Side-chain swaps in a minibinder against PaaI

The target was the acyl-coenzyme A thioesterase PaaI from Megamonas hypermegale.

Target sequence: MNKTYDDKSVSDYINHFYDDNPFTNHLGVDIISINEGKVSVALKIKHEHTNVYGIAHGGVIMSLCDMAMGAACLSMSKKVVTIDMNINIIKSIAQEDTALVKGCIIHNGKSTIVAECEVFNTAKKLCAKARGTFFVIGPIRQ

Starting minibinder: GSKENRITVKIGYPNSKTGETELFIFRWDKDDGDDDIATLLTAIEIILEDDPDKEAVEEFKKEVERRVREKLAQ

Backbone model:
Amino acid sequence: MNKTYDDKSVSDYINHFYDDNPFTNHLGVDIISINEGKVSVALKIKHEHTNVYGIAHGGVIMSLCDMAMGAACLSMSKKVVTIDMNINIIKSIAQEDTALVKGCIIHNGKSTIVAECEVFNTAKKLCAKARGTFFVIGPIRQ
Amino acid sequence: GSKENRITVKIGYPNSKTGETELFIFRWDKDDGDDDIATLLTAIEIILEDDPDKEAVEEFKKEVERRVREKLAQ
Repeated sequence: MNKTYDDKSVSDYINHFYDDNPFTNHLGVDIISINEGKVSVALKIKHEHTNVYGIAHGGVIMSLCDMAMGAACLSMSKKVVTIDMNINIIKSIAQEDTALVKGCIIHNGKSTIVAECEVFNTAKKLCAKARGTFFVIGPIRQ
Repeated sequence: GSKENRITVKIGYPNSKTGETELFIFRWDKDDGDDDIATLLTAIEIILEDDPDKEAVEEFKKEVERRVREKLAQ
């Protein structure tokens, strides 16, 4: 049976991504795709997401990368906290454009997970790339 | 957006490369309208870029658009 169609598992992922993470709701981030070890999310850049120059704030892009990688960990049924993240922001994302973020697991360790993500705009251009290490604090279900 | 004002479309794509069904979940605030449909289709292209069956990807995009438009019309 394909795990991605188990309604309870999908509901648990969604609850932890949204209900257990008020910052995600505050930013308005949406899940696009969920698979084991791969999660994609999106954020339309509105005025409140912009810096003084009218483009997506670097902190918003960093937050999206953290959320996508953390969600990829959740897709493996693991709750995590971030230990570190490195990011290169290559291209700005304008207001009214959408940040499309793909997160995936590189290493699914017992205590630590290494993940990476890429951020694209709606012209399919790479705008950022990040890698992070996450510490496992427990399973989604007990 | 609030949880009660969101539309949700759940749809599976049987990825021929991996042999697994990839789950797509589209949750949008109804107040954002249908401007996001093109963005959803672009997201599908980015996510499924590595699937060699491009005809299946295009048919999937058509089905996703159809379902999203149905939800927005409700």

All structures and outcomes described here were computed predictions, and none was measured in an experiment.

The first variant, K3S, was examined for predicted binding, and the result was parity with the starting design. Binder Lys3, in a loop, had formed a salt bridge with target Asp19, while serine made no lasting contact. That charge pair appeared dispensable, and the starting design remained the current lead.

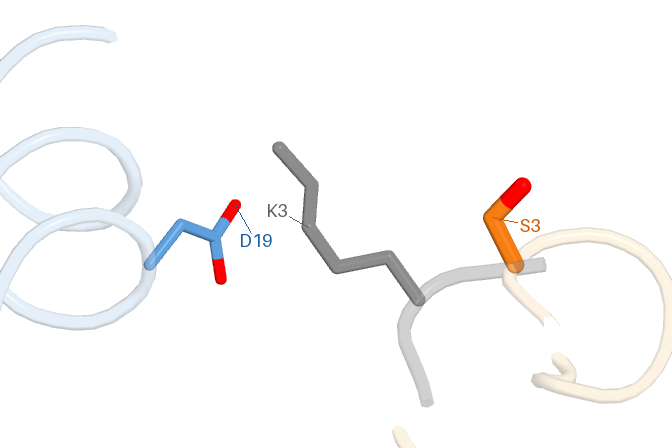
K3S with target Asp19, showing the old side chain in gray, the new one in orange and the target residue in blue. Here and below, any dashes link polar atoms that lie close in one sampled model; the text goes by what most predictions agree on, which may be fewer bonds.

When the binder took on T21F, its predicted engagement with the target was preserved. Thr21, on the binder's second strand, had only grazed target Asn35. The larger ring also reached target Lys3, Tyr5 and Ile34, but just as lightly, and binder Arg27 gained a salt bridge to target Asp19. Such glancing contacts probably buried little surface, and threonine stayed.

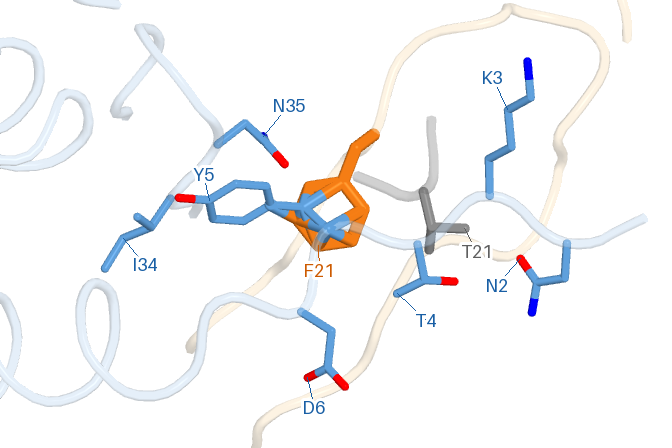
T21F with nearby target residues, including Lys3, Tyr5, Ile34 and Asn35.

The I11M variant brought no gain and no loss in modelled binding. Neither hydrophobic side chain made steady contact with the target from this site on the binder's first strand, and isoleucine was retained.

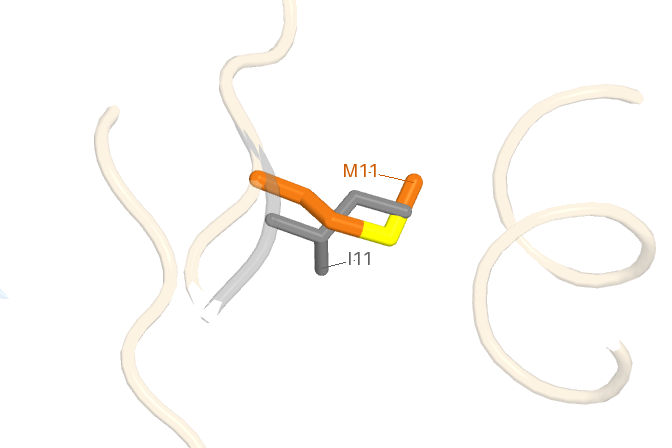
I11M, with no target residue near enough to draw.

Benchmarked against the current lead, A43L ranked higher for predicted binding. Ala43, on the binder's first helix, had rested against target Ile32 and Leu100, and leucine kept both partners, presumably filling the hydrophobic space more completely. Nearby, binder Glu45 settled against target Lys124 and binder Ile47 against target Leu100, while binder Ile46 lost its packing with target Lys102. The swap was carried forward.

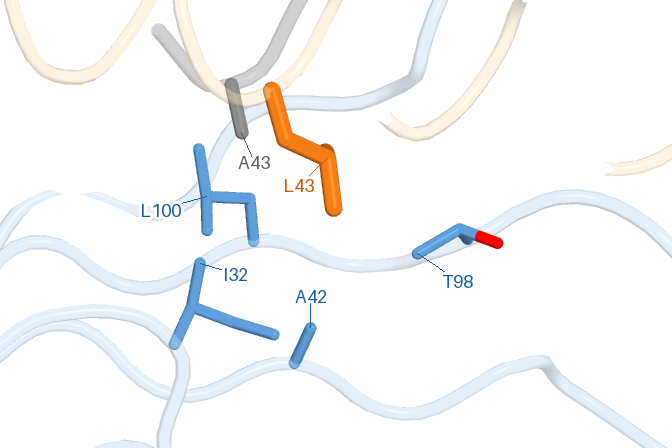
A43L with target Ile32, Ala42, Thr98 and Leu100.

The L43S variant, modelled with the target, was seemingly a far weaker binder. No reliable bound arrangement emerged, so serine's contacts could not be read. A small polar group was probably a poor substitute for leucine against target Ile32 and Leu100, whose side chains offer a hydroxyl no hydrogen-bond partner. The binder kept Leu43.

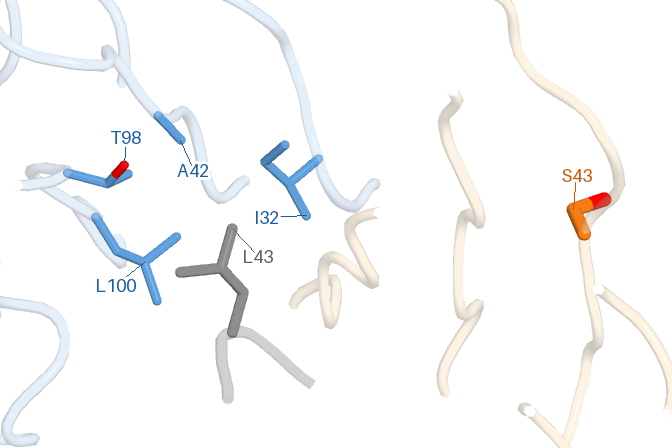
L43S superimposed on the earlier design's pose, with target Ile32, Ala42, Thr98 and Leu100.

Introduced into the same helix, I47T was a setback for predicted binding. Binder Ile47 had nestled against target Ile32, Ser33, Ser40 and Leu100, whereas threonine only skimmed these and Lys102. Both residues are beta-branched, so the loss likely came from threonine's shorter reach and greater polarity. New packing between binder Phe24 and target Ile32 did not compensate, and the swap was dropped.

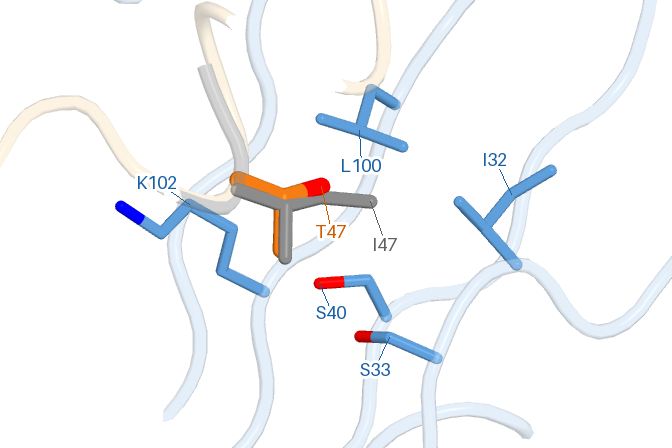
I47T with target Ile32, Ser33, Ser40, Leu100 and Lys102.

For D53N, the binding prediction came out level with the current lead. The swap removed a negative charge from a binder loop position that had no persistent target contact before or after, and it was not adopted.

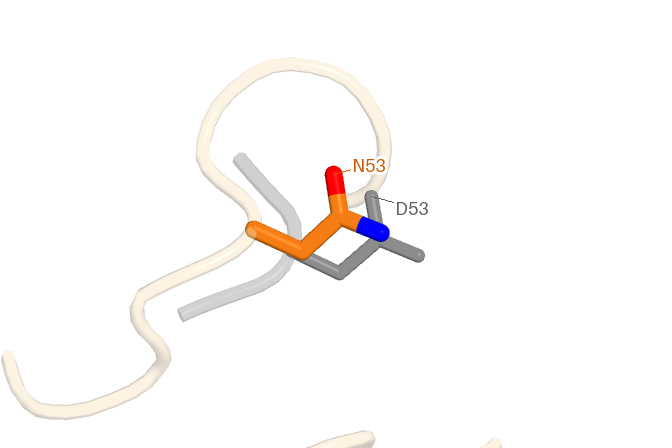
D53N, with no target residue in drawing range.

With E22L, the binder's engagement was expected to hold steady. Glu22, on its second strand, had leaned on target Asn35, and leucine spread that contact to Ser33 and Ile34. Touching more residues along this largely polar stretch brought no evident benefit, so glutamate stayed.

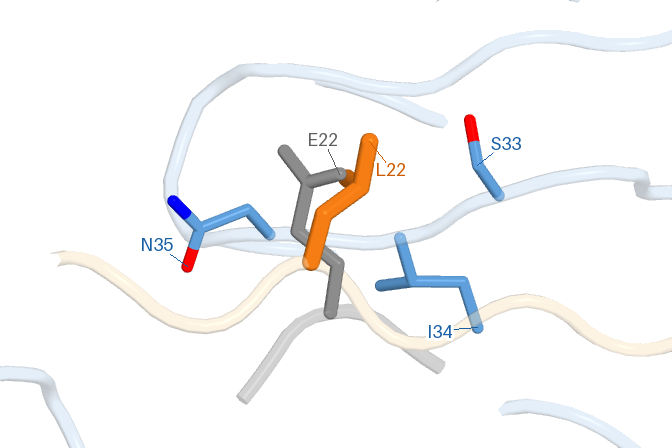
E22L with target Ser33, Ile34 and Asn35.

The T39L variant was neither a gain nor a loss in computed binding. Both side chains lay against target Thr98 from the binder's first helix. The added hydrophobic bulk found no new partner, and the binder kept Thr39.

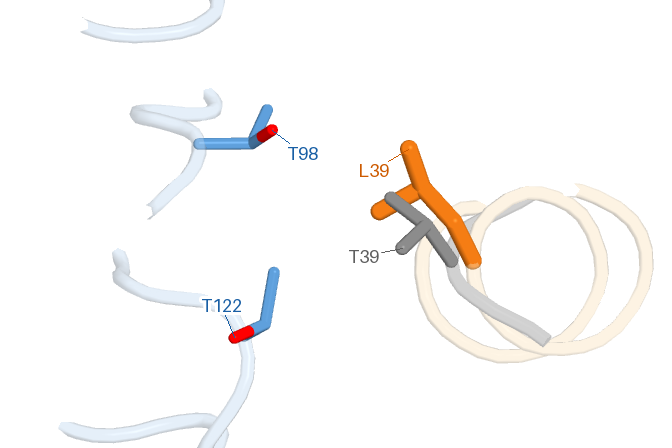
T39L with target Thr98 and Thr122.

Set against the current lead, L23A ranked about equally for predicted binding. Leu23, on the binder's second strand, had shared a backbone-to-backbone hydrogen bond with target Ile34, and alanine preserved it. Strand pairing uses main-chain atoms, which may explain why trimming the side chain cost so little. Leucine remained in place.

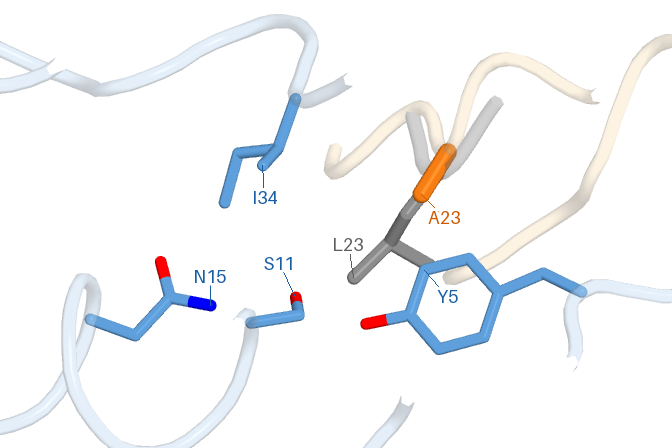
L23A with target Tyr5, Ser11, Asn15 and Ile34.

Modelled in the complex, N15L appeared to be a stronger binder. Asn15, on the binder's first strand, had made no steady target contact, while leucine brushed target Asn35. Binder Glu22 also gained a hydrogen bond and close contact with target Ser33. Leucine's own contact was so light that the benefit may have been indirect, through better seating of the second strand. This became the current lead, carrying N15L/A43L.

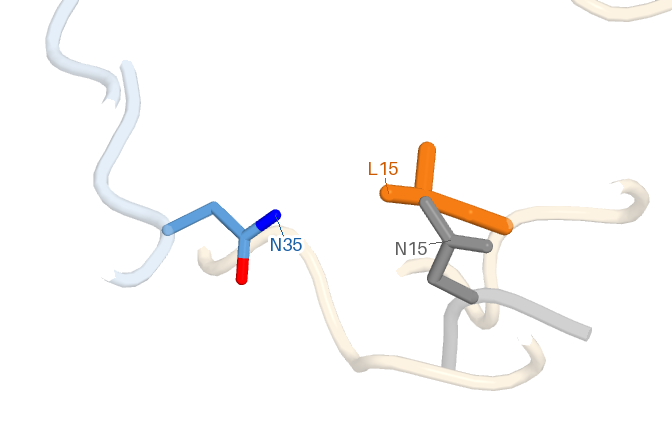
N15L with target Asn35.

Placed in a binder loop, E4K was a neutral change for predicted binding. Neither residue engaged the target consistently, so the reversed charge had no obvious partner to attract or repel. The swap was left out.

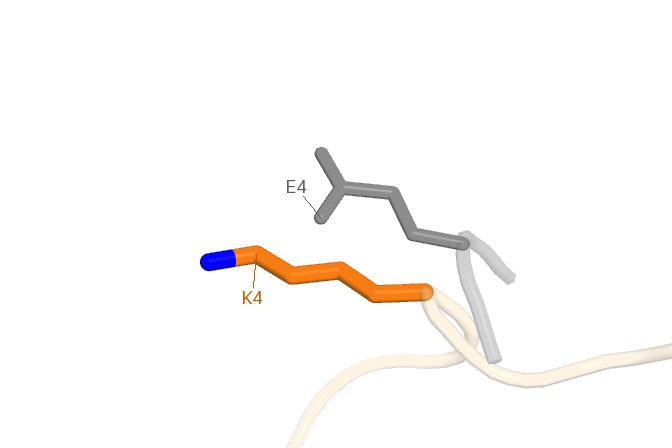
E4K, with no target residue close enough to show.

The W28L variant was assessed for binding, and the prediction was a gain over the current lead. Neither tryptophan nor leucine made steady target contact from this site on the binder's second strand, so the contacts did not explain the result. An effect on the binder's own fold was one possibility. The swap joined the current lead, giving N15L/W28L/A43L.

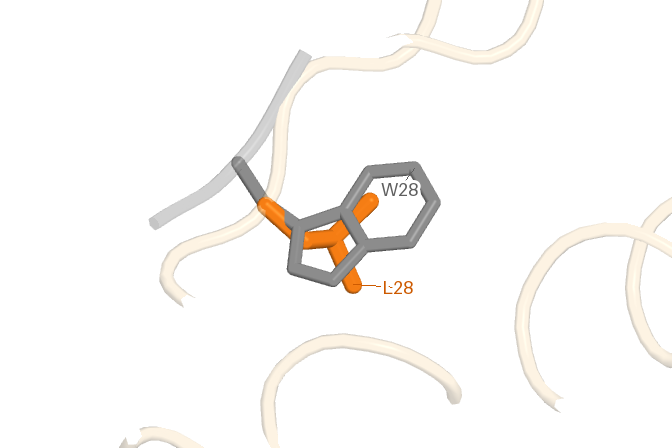
W28L, with no target residue near enough to appear.

Once the binder took on E20Q, its modelled engagement was about unchanged. Glu20, on its second strand, had hydrogen-bonded to target Asn35, whereas glutamine only grazed target Lys3, Asn35 and Glu36. The bond seemed to be nonessential, though glutamate was retained.

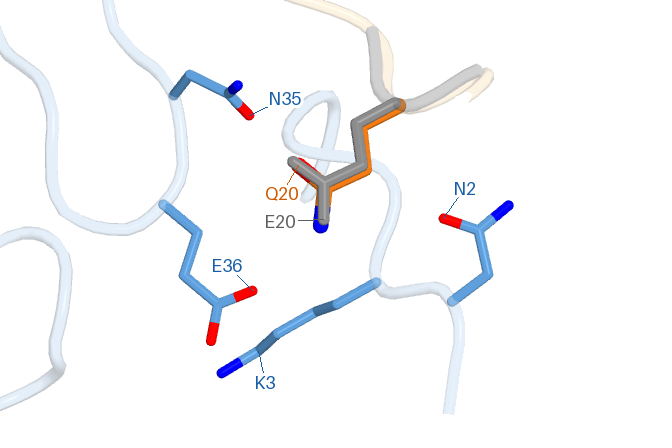
E20Q with target Asn2, Lys3, Asn35 and Glu36.

The L23I variant was a draw in predicted binding and was not kept. Like leucine and alanine at this binder position, isoleucine maintained the main-chain hydrogen bond with target Ile34. That supported the inference that the backbone mattered more here than side-chain shape.

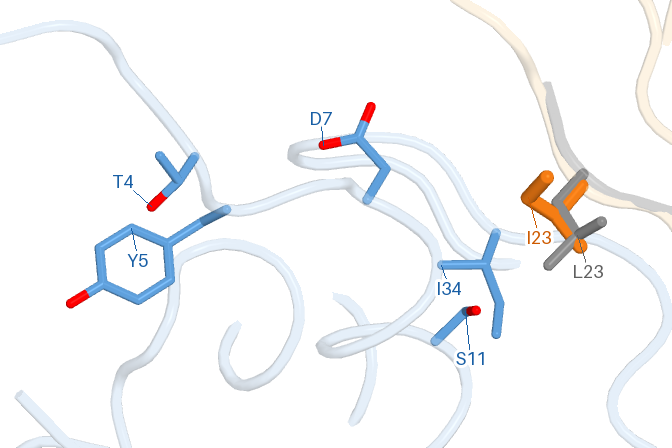
L23I with target Thr4, Tyr5, Asp7, Ser11 and Ile34.

Compared with the current lead, L43M ranked about the same for computed binding. Methionine covered target Ile32 and Leu100 as leucine had, while binder Glu20 came close to the similarly charged target Glu36. Taken with alanine and serine, this suggested that the site called for a sizeable hydrophobic side chain, branched or not. Leucine stayed.

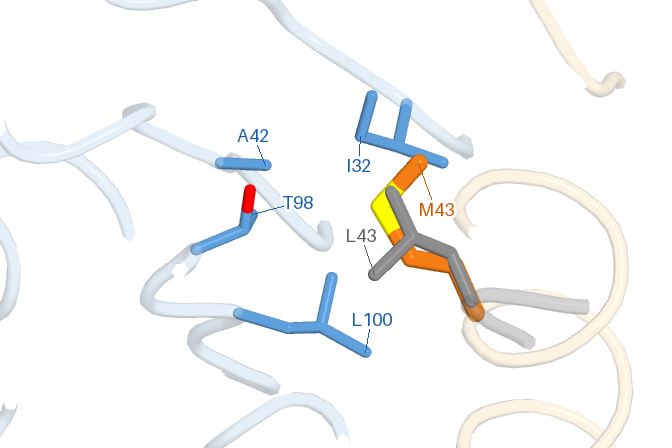
L43M with target Ile32, Ala42, Thr98 and Leu100.

In the modelled complex, E22Y looked like a weaker binder. Binder Glu22 had lain against target Ser33 and Asn35 and hydrogen-bonded to Ser33. Tyrosine met target Asn35 and Lys38 instead, and binder Glu20 lost its hydrogen bond to Asn35. Leucine, which did contact Ser33, had been tolerated in an earlier background, so a bulky ring leaving Ser33 seemed a likelier cause than the lost charge. The swap was discarded.

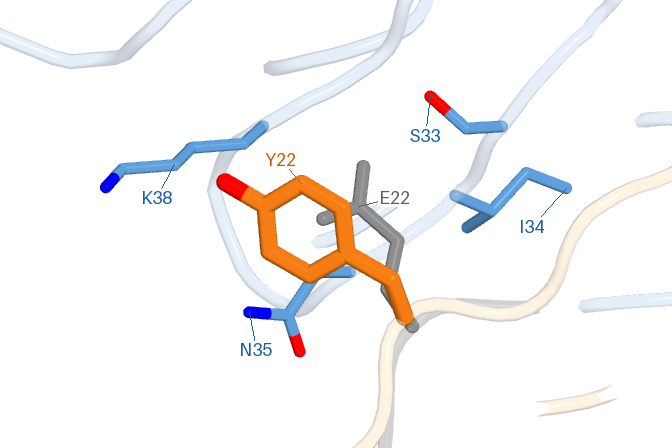
E22Y with target Ser33, Ile34, Asn35 and Lys38.

Introduced into the binder's second strand, F24V was a large setback for predicted binding. Phe24 had pressed against target Ser33, but valine hardly reached Ser33 or Ile32. Binder Leu43 also lost its packing against target Ile32, and binder Glu20 lost its bond to target Asn35 and sat near the like-charged Glu36. Similar changes at position 20 had each been tolerated, so the loss more plausibly reflected the missing ring and looser helix packing. Phenylalanine was kept.

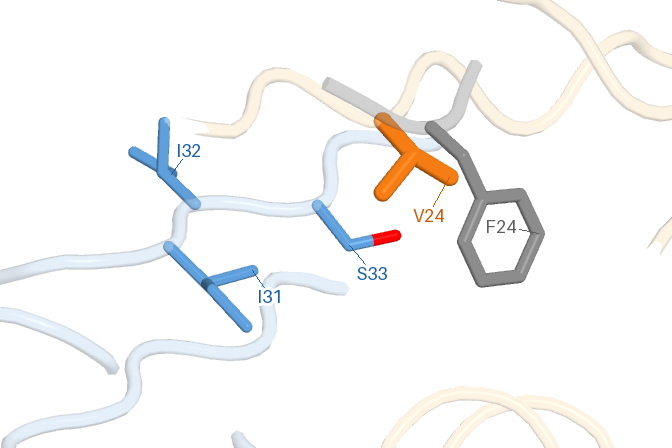
F24V with target Ile31, Ile32 and Ser33.

The best design overall was N15L/W28L/A43L, which ranked far above the start for predicted binding and had a confidently modelled interface.

Final sequence: GSKENRITVKIGYPLSKTGETELFIFRLDKDDGDDDIATLLTLIEIILEDDPDKEAVEEFKKEVERRVREKLAQ

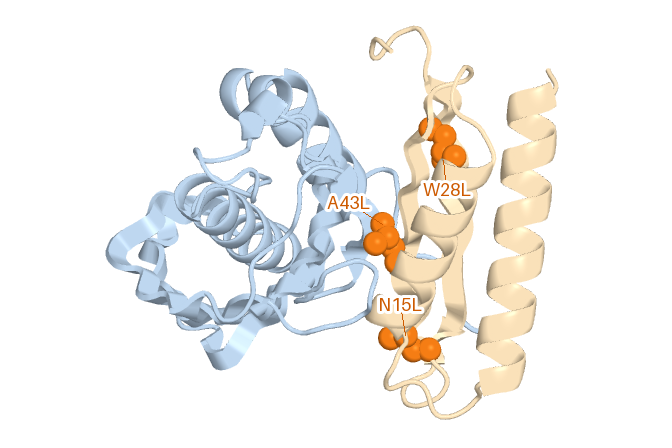
The whole final complex, with the target in pale blue, the binder in pale orange and the side chains changed by N15L/W28L/A43L as orange spheres.

Overall, the predictions favored a binder that paired a strand with the target and covered target Ile32 and Leu100 with a helix. On that helix, they preferred leucine or methionine at position 43 and isoleucine at 47. Binder Ile46 added contact with target Leu100, Phe120 and Lys124, and binder Glu45 formed a salt bridge with Lys124, though neither position was varied.

On the strand, binder positions 23 and 25 supplied backbone hydrogen bonds to target Ile34 and Ile32, with 23 accepting leucine, isoleucine or alanine. The predictions favored the large phenylalanine at 24 and a side chain at 22 that reached target Ser33, along with leucines at 15 and 28, which probably helped indirectly. They argued against small polar residues at 43 or 47, tyrosine at 22 and shrinking 24 to valine.